Mutating a nanobody against an anti-sigma factor antagonist

The starting design was a 115-residue nanobody that lay against an anti-sigma factor antagonist from Pseudomonadota, using framework residues as well as all three CDR loops. Every structure and binding outcome here was predicted by computation, and none was measured.

Target: MNVKLTFKREDRDNQAVLLRVKGDVTIHTSPRLREELKPLFSASMKEVHVALDDVGFMDSSGIATLVEGLQWARMTGGHFVLSGLSENVRDVFELAKLDTVFDIEDSTA

Starting binder: QVQLQESGGGLVQAGGSLRLSCAVSGISVSTANLYWYRQAPGKQRELVAIIFSGGFTLYADSAKGRFTISRDNTKNTVYLQMDNLKPEDTAVYYCNALRGTGSYWGQGTQVTVSS

Predicted structure:
Amino acid sequence: MNVKLTFKREDRDNQAVLLRVKGDVTIHTSPRLREELKPLFSASMKEVHVALDDVGFMDSSGIATLVEGLQWARMTGGHFVLSGLSENVRDVFELAKLDTVFDIEDSTA
Amino acid sequence: QVQLQESGGGLVQAGGSLRLSCAVSGISVSTANLYWYRQAPGKQRELVAIIFSGGFTLYADSAKGRFTISRDNTKNTVYLQMDNLKPEDTAVYYCNALRGTGSYWGQGTQVTVSS
């Protein structure tokens, strides 16, 4: 099965951006997530928000990519927010204590 | 269709060991994330261990050093080795597989640890 990862970037007021992600984040697709995510972290960007409502599957490579994003946010002084974690992904975040280091919002979309 | 069947539960004295098995059909365990959850009476279900499709594992603090998740791709089976069992490990243990948009659950196996 050919599984694609797709993205929609939505720029916001106050130097913020929303990146909507759709599909499976695997070792094969996480490089594309990294390519889309890294450029969002600039000195002028105050917030990067990644919406994962349409991400049903995330393996360890996807989680590692998000952790790298947190490091980029720290380097730029920006705020990195995640939303829309599925139950399984949220359980893994809690198990790994990542819920204590990420800003995670519930999403209705 | 995807089916998961747990086995290996039972009654064991504290300090003892059990190995739970989860036989999977309909998907390959090599391409799925595999989870062991447990639920004690009157409590919320909690994640105990995961093995990611790439083989990386994570454990709850309550399980670290005592439990080991593993898989056998040729038998399409996931295991939870539980050593040094304690009465607080008493629960129904569930296998869960996630592959793409599908999330699949077994029926559960009872583990009872007597003091």
């Amino acid at each position: 099965m050919n599984v694609k990862l797709t993205f929609k970037r939505e720029d916001r007021d106050n130097q913020a951006v929303l990146l909507r992600v759709k599909g499976d984040v695997t070792i094969h697709t996480s490089p594309r997530l990294r390519e889309e995510l890294k450029p969002l972290f600039s000195a002028s960007m105050k917030e990067v928000h990644v919406a994962l409502d349409d991400v049903g599957f995330m393996d360890s490579s996807g989680i590692a990519t998000l952790v790298e994003g947190l490091q980029w946010a720290r380097m730029t002084g920006g705020h990195f927010v995640l939303s829309g974690l599925s139950e399984n992904v949220r359980d893994v975040f809690e198990l790994a204590k990542l819920d204590t280091v990420f800003d995670i919002e519930d999403s209705t979309a | 269709q995807v089916q998961l069947q747990e086995s290996g539960g039972g009654l064991v004295q504290a300090g003892g060991s059990l190995r739970l098995s989860c036989a999977v059909s309909g998907i390959s365990v090599s391409t799925a994330n595999l989870y062991w959850y447990r639920q004690a009476p009157g409590k919320q279900r909690e994640l105990v261990a995961i093995i990611f499709s790439g083989g990386f594992t994570l454990y709850a603090d309550s399980a670290k050093g005592r439990f080991t998740i593993s898989r056998d791709n040729t038998k399409n089976t996931v295991y939870l080795q539980m050593d040094n069992l304690k009465p607080e490990d008493t629960a129904v243990y569930y296998c869960n597989a996630l592959r793409g948009t599908g999330s699949y659950w077994g029926q559960g196996t009872q583990v009872t640890v007597s003091s």

Residues are numbered sequentially along each chain, without an antibody scheme. Binder F52 rested against target D59, S60, I63 and V92, with binder F56 also on S60. Binder N33 lay against target F57 and hydrogen-bonded to the backbone of target M58. Target N88, in a helix, was surrounded by binder Y35, Y37, N96 and L98, the last also reaching F57. Binder Y37 hydrogen-bonded to target N88 and D91, binder L47 covered target D91, V92 and L95, and binder D61 formed a salt bridge with target K97.

The first step was F56->Y + G100->M. Binder F56, in CDR2, touched target S60, while G100, in CDR3, only grazed target D24, G56 and F57. The predicted change in binding was an increase, and this variant became the working design. Y56 kept the S60 contact, and M100 reached target V3 and D24. The added packing may have helped, although the tyrosine could also have contributed.

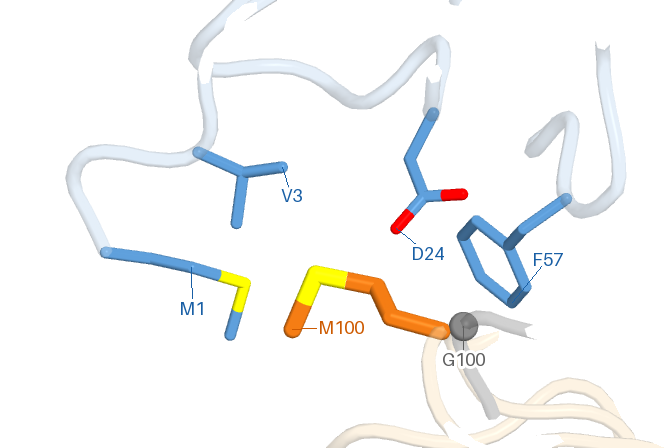
G100->M near target M1, V3, D24 and F57, with the old side chain gray, the new one orange and target residues blue. Here and below, any dashes link polar atoms that lie close in one sampled model; the text goes by what most predictions agree on, which may be fewer bonds.

The next step, F52->Y + Y56->I, changed two CDR2 rings, one on target D59, S60, I63 and V92 and the other on S60. This binder was predicted to be much weaker than the working design and was dropped. It could not be placed reliably, so no contacts explain the loss, though a hydroxyl may fit poorly beside the nonpolar I63 and V92.

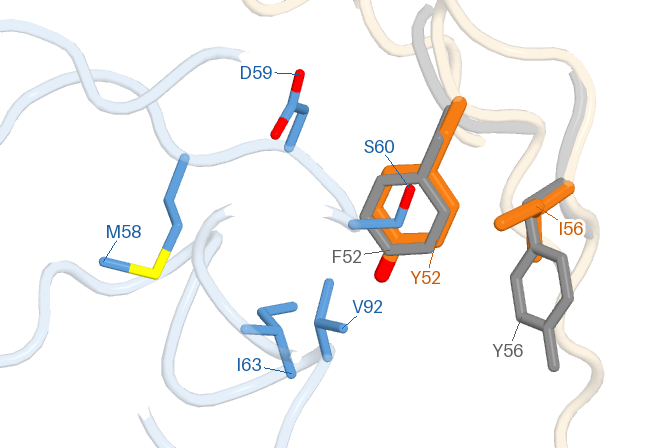
F52->Y + Y56->I laid onto the earlier pose, with target M58, D59, S60, I63 and V92.

Y59->R + R99->K altered two peripheral residues, which brushed target L95 and F57 respectively. The modelled complex appeared about as stable as that of the working design, which was retained. Both replacements made the same faint contacts, suggesting that neither original side chain supplied essential packing.

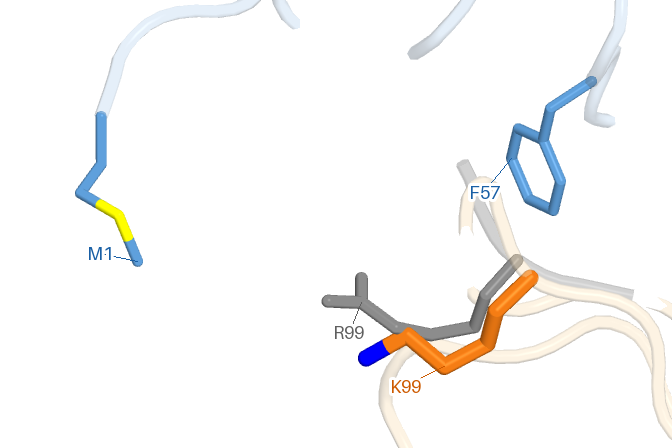
R99->K beside target M1 and F57.

In T31->Q + L58->F, the CDR1 threonine had skimmed target F57, and the CDR2 leucine had lightly met target V92, L95 and A96. With these mutations, binding was expected to weaken sharply, and they were discarded. No dependable pose emerged. Both replacements were larger, so crowding at either site is a possible cause.

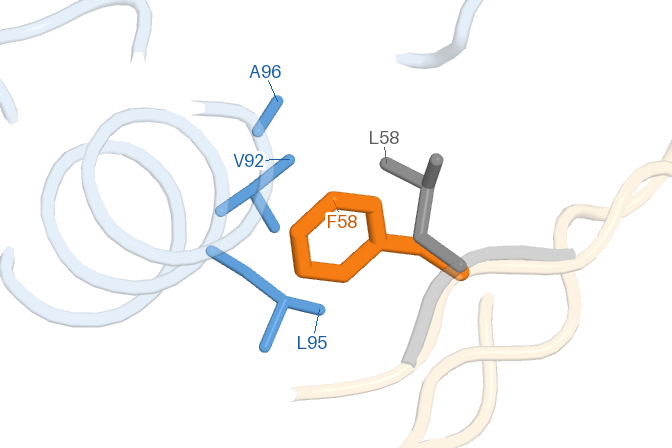
L58->F laid onto the earlier pose, with target V92, L95 and A96.

L58->K + Y59->A changed the same leucine and its neighbor, both at the edge of target L95. The computed consequence for complex formation was a large loss, and the pair was rejected. The binder's position became uncertain, but a charged lysine would plausibly be a poor partner for the nonpolar V92, L95 and A96.

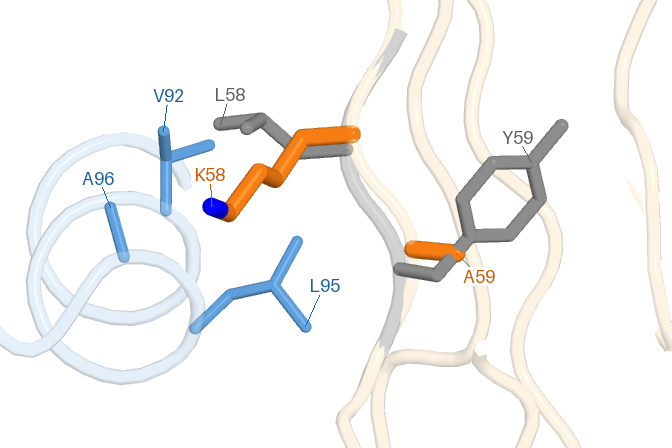
L58->K + Y59->A near target V92, L95 and A96.

F52->Y + L98->F changed the ring over target I63 and V92 together with the CDR3 leucine on target F57 and N88. Predicted binding fell steeply, leaving the working design in place, and no trustworthy pose was found. This second loss with Y52 cast suspicion on its hydroxyl, although that mutation was never tested alone.

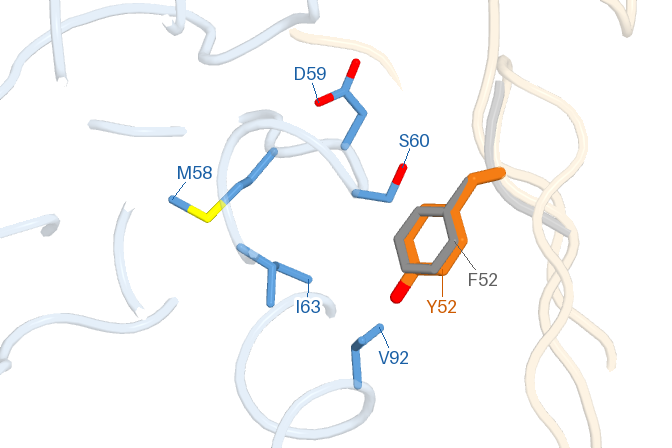
F52->Y laid onto the earlier pose, with target M58, D59, S60, I63 and V92.

N33->D + F52->W replaced the CDR1 asparagine that held target F57 and M58 and enlarged the ring over I63 and V92. The result was a weaker predicted binder, which was not kept. The pose shifted: D33 hydrogen-bonded to target S60 but sat near the like charge of target D59, and W52 touched only S60 and I63. Binder I50 gained contact with target V92 and L95, while binder Y35, Y37 and N96 lost their hold on N88. Repulsion, bulk or both may have driven the shift.

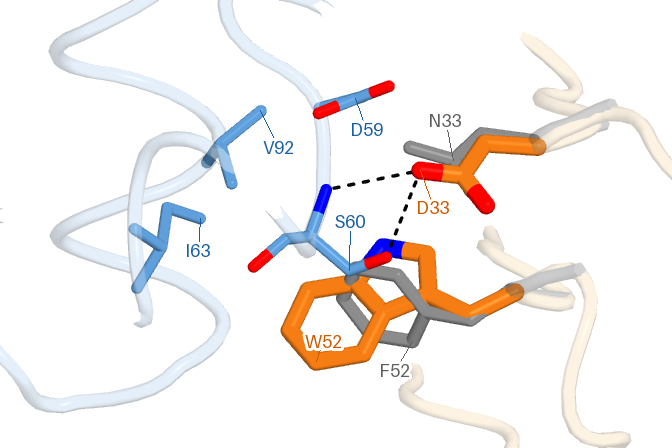
N33->D + F52->W with target D59, S60, I63 and V92, the old binder laid onto the new pose.

S53->R + L58->I involved two light CDR2 contacts, the serine with target F57 and D59 and the leucine with target V92, L95 and A96. The modelled complex appeared less stable, so the working design stood. R53 reached target T26, I58 settled on L95 and A96, and binder M100 traded target V3 for F57. These contacts do not readily explain the decline.

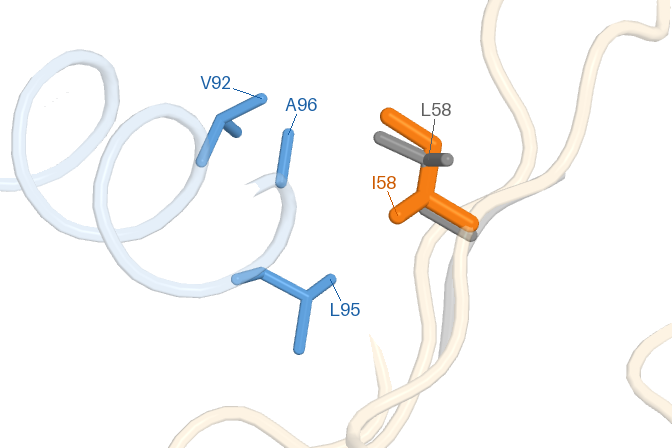
L58->I against target V92, L95 and A96.

N33->D + S53->D changed the asparagine on target F57 and M58 and the serine near F57 and D59. Binding was expected to become far weaker, and the variant was set aside. It had no reliable pose, but two new carboxylates near target D59 could have repelled it, in keeping with the earlier D33 variant.

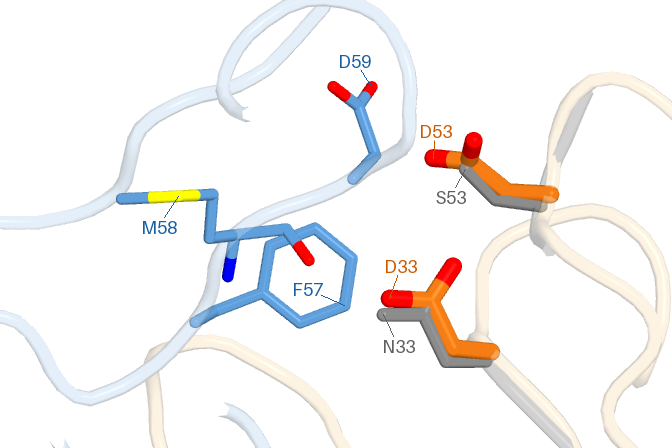
N33->D + S53->D laid onto the earlier pose, with target F57, M58 and D59.

F52->L + N96->R replaced the ring on target D59, S60, I63 and V92 and a CDR3 hydrogen-bond partner of target N88. The prediction showed little difference in complex formation, and the working design stayed. L52 still touched S60 and V92, and R96 also bonded to N88. Binder Y35 and Y37 let go of N88, while binder I50 and L58 gained packing on V92, and I50 on L95 too. The gains may have offset the losses.

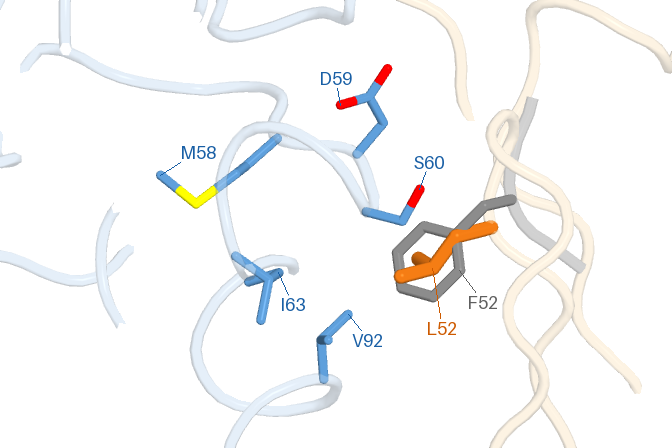
F52->L among target M58, D59, S60, I63 and V92.

R99->E + M100->D changed the arginine that grazed target F57 and the methionine on target V3 and D24. The computed effect on binding was a large decrease, and neither mutation was kept. No convincing pose remained. Repulsion between binder D100 and target D24 is a reasonable inference.

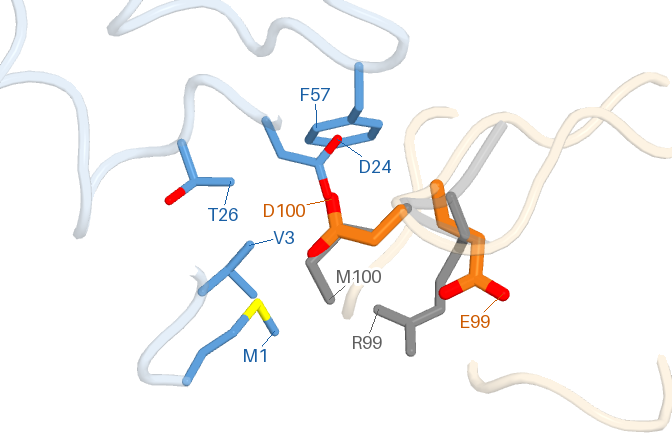
R99->E + M100->D laid onto the earlier pose, with target M1, V3, D24, T26 and F57.

R99->D + M100->G changed the same two residues, beside target F57 and on V3 and D24. This was a stronger predicted binder, and it became the working design. D99 barely reached F57, and the restored glycine only skimmed D24 and F57, so the contacts do not account for the gain. The methionine's packing was evidently dispensable here, and an acid was acceptable at 99, which pointed toward D100 as the trouble in the preceding step.

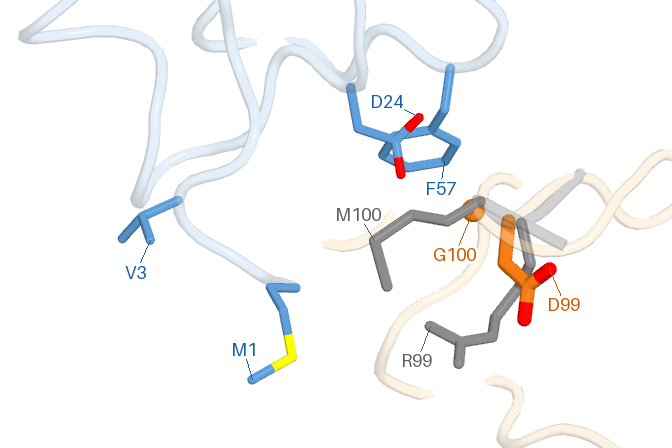
R99->D + M100->G near target M1, V3, D24 and F57.

L98->V + G100->R followed, at the leucine on target F57 and N88 and the glycine near target D24 and F57. The modelled complex appeared more stable, and both mutations passed into the working design. V98 made only slight contact with F57 and N88, while R100 lay against D24. A positive side chain beside that acid probably helped, though the valine's share was not isolated.

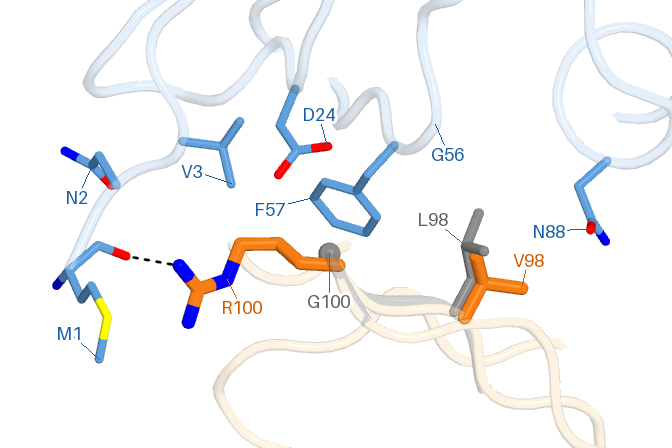
L98->V + G100->R with target residues including D24, G56, F57 and N88.

V98->L + R100->D changed the valine near target F57 and N88 and the arginine on target D24. With this pair, binding was expected to weaken greatly, so V98 and R100 stayed. L98 leaned on N88, and D100 brought its negative charge close to D24. Because leucine had served in earlier working designs, the charge reversal was the likelier cause.

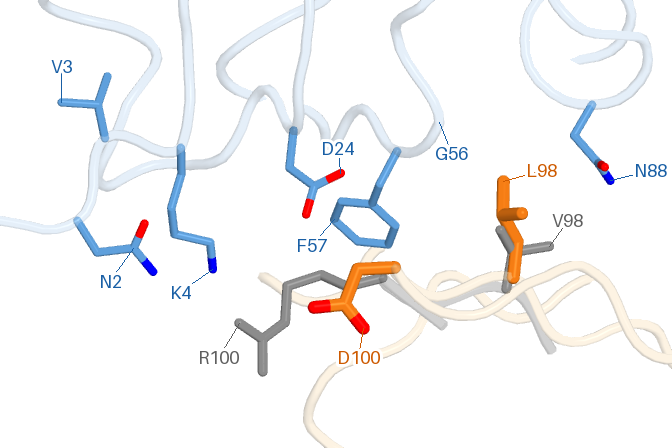
V98->L + R100->D with target residues including K4, D24, F57 and N88.

S53->I + Y59->N replaced the serine bordering target F57 and D59 and the tyrosine bordering target L95. The predicted consequence was a large loss in complex formation, and the pair was dropped. I53 rested on F57 and N59 still brushed L95, which leaves the size of the loss unexplained.

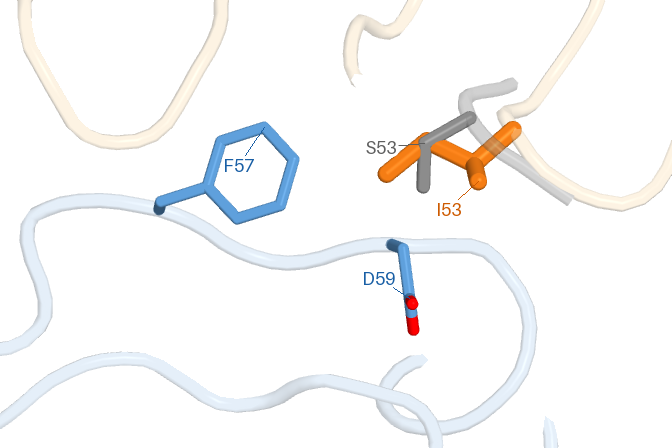
S53->I beside target F57 and D59.

F52->L + Y59->V changed the ring over target I63 and V92 and the tyrosine near target L95. Predicted binding decreased greatly, and the working design was unchanged. The variant could not be positioned with confidence. L52 had been tolerated alongside R96, so the loss may reflect V59 or a dependence of L52 on the accompanying mutation.

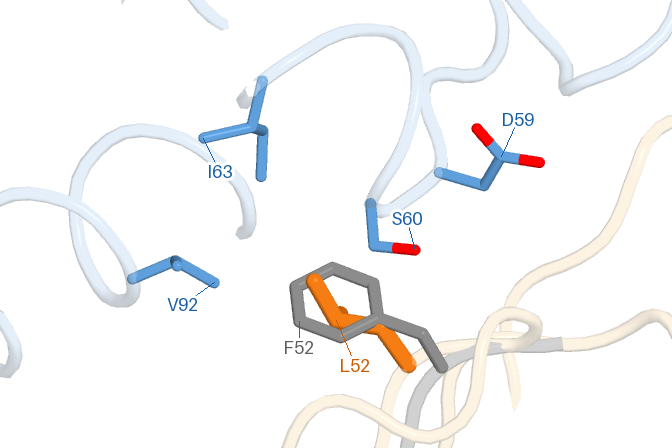
F52->L with target D59, S60, I63 and V92.

The best design was therefore the one reached with L98->V + G100->R. It differed from the start by F56->Y + L98->V + R99->D + G100->R and was predicted to bind far better, although its modelled interface was only moderately confident.

Final binder: QVQLQESGGGLVQAGGSLRLSCAVSGISVSTANLYWYRQAPGKQRELVAIIFSGGYTLYADSAKGRFTISRDNTKNTVYLQMDNLKPEDTAVYYCNAVDRTGSYWGQGTQVTVSS

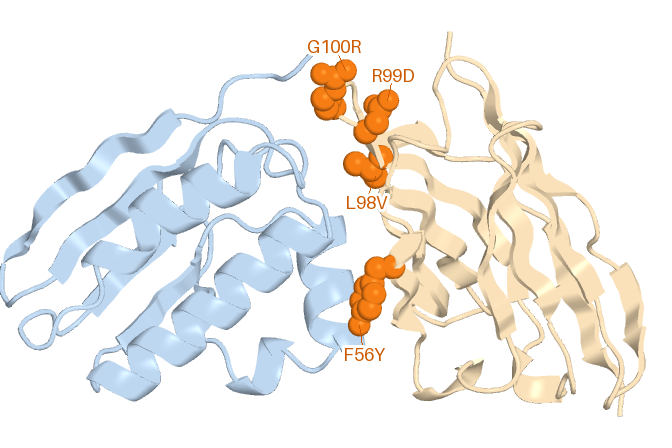
The final complex, with the target pale blue, the binder pale orange and side chains that differ from the start as orange spheres.

For this target, the predictions favor keeping the binder's original core: F52 against target S60, I63 and V92, a neutral N33 on target F57 and the M58 backbone, and Y35, Y37 and N96 packing and hydrogen-bonding around target N88. The nonpolar binder L47 on target V92 and L95 and the acidic binder D61 opposite target K97 also persisted, although they, like Y35 and Y37, were never varied. Around that core, the predictions favor leucine at binder position 58 against target L95, a small serine at 53, and arginine at 100 beside target D24, accompanied by binder V98 and D99.

They disfavor acids at binder position 100, facing target D24, and at 33, near target D59. Variants with tyrosine or tryptophan at 52, or with any tested replacement of S53 or L58, also fared worse. Since mutations always came in pairs, each of these single-position preferences remains an inference.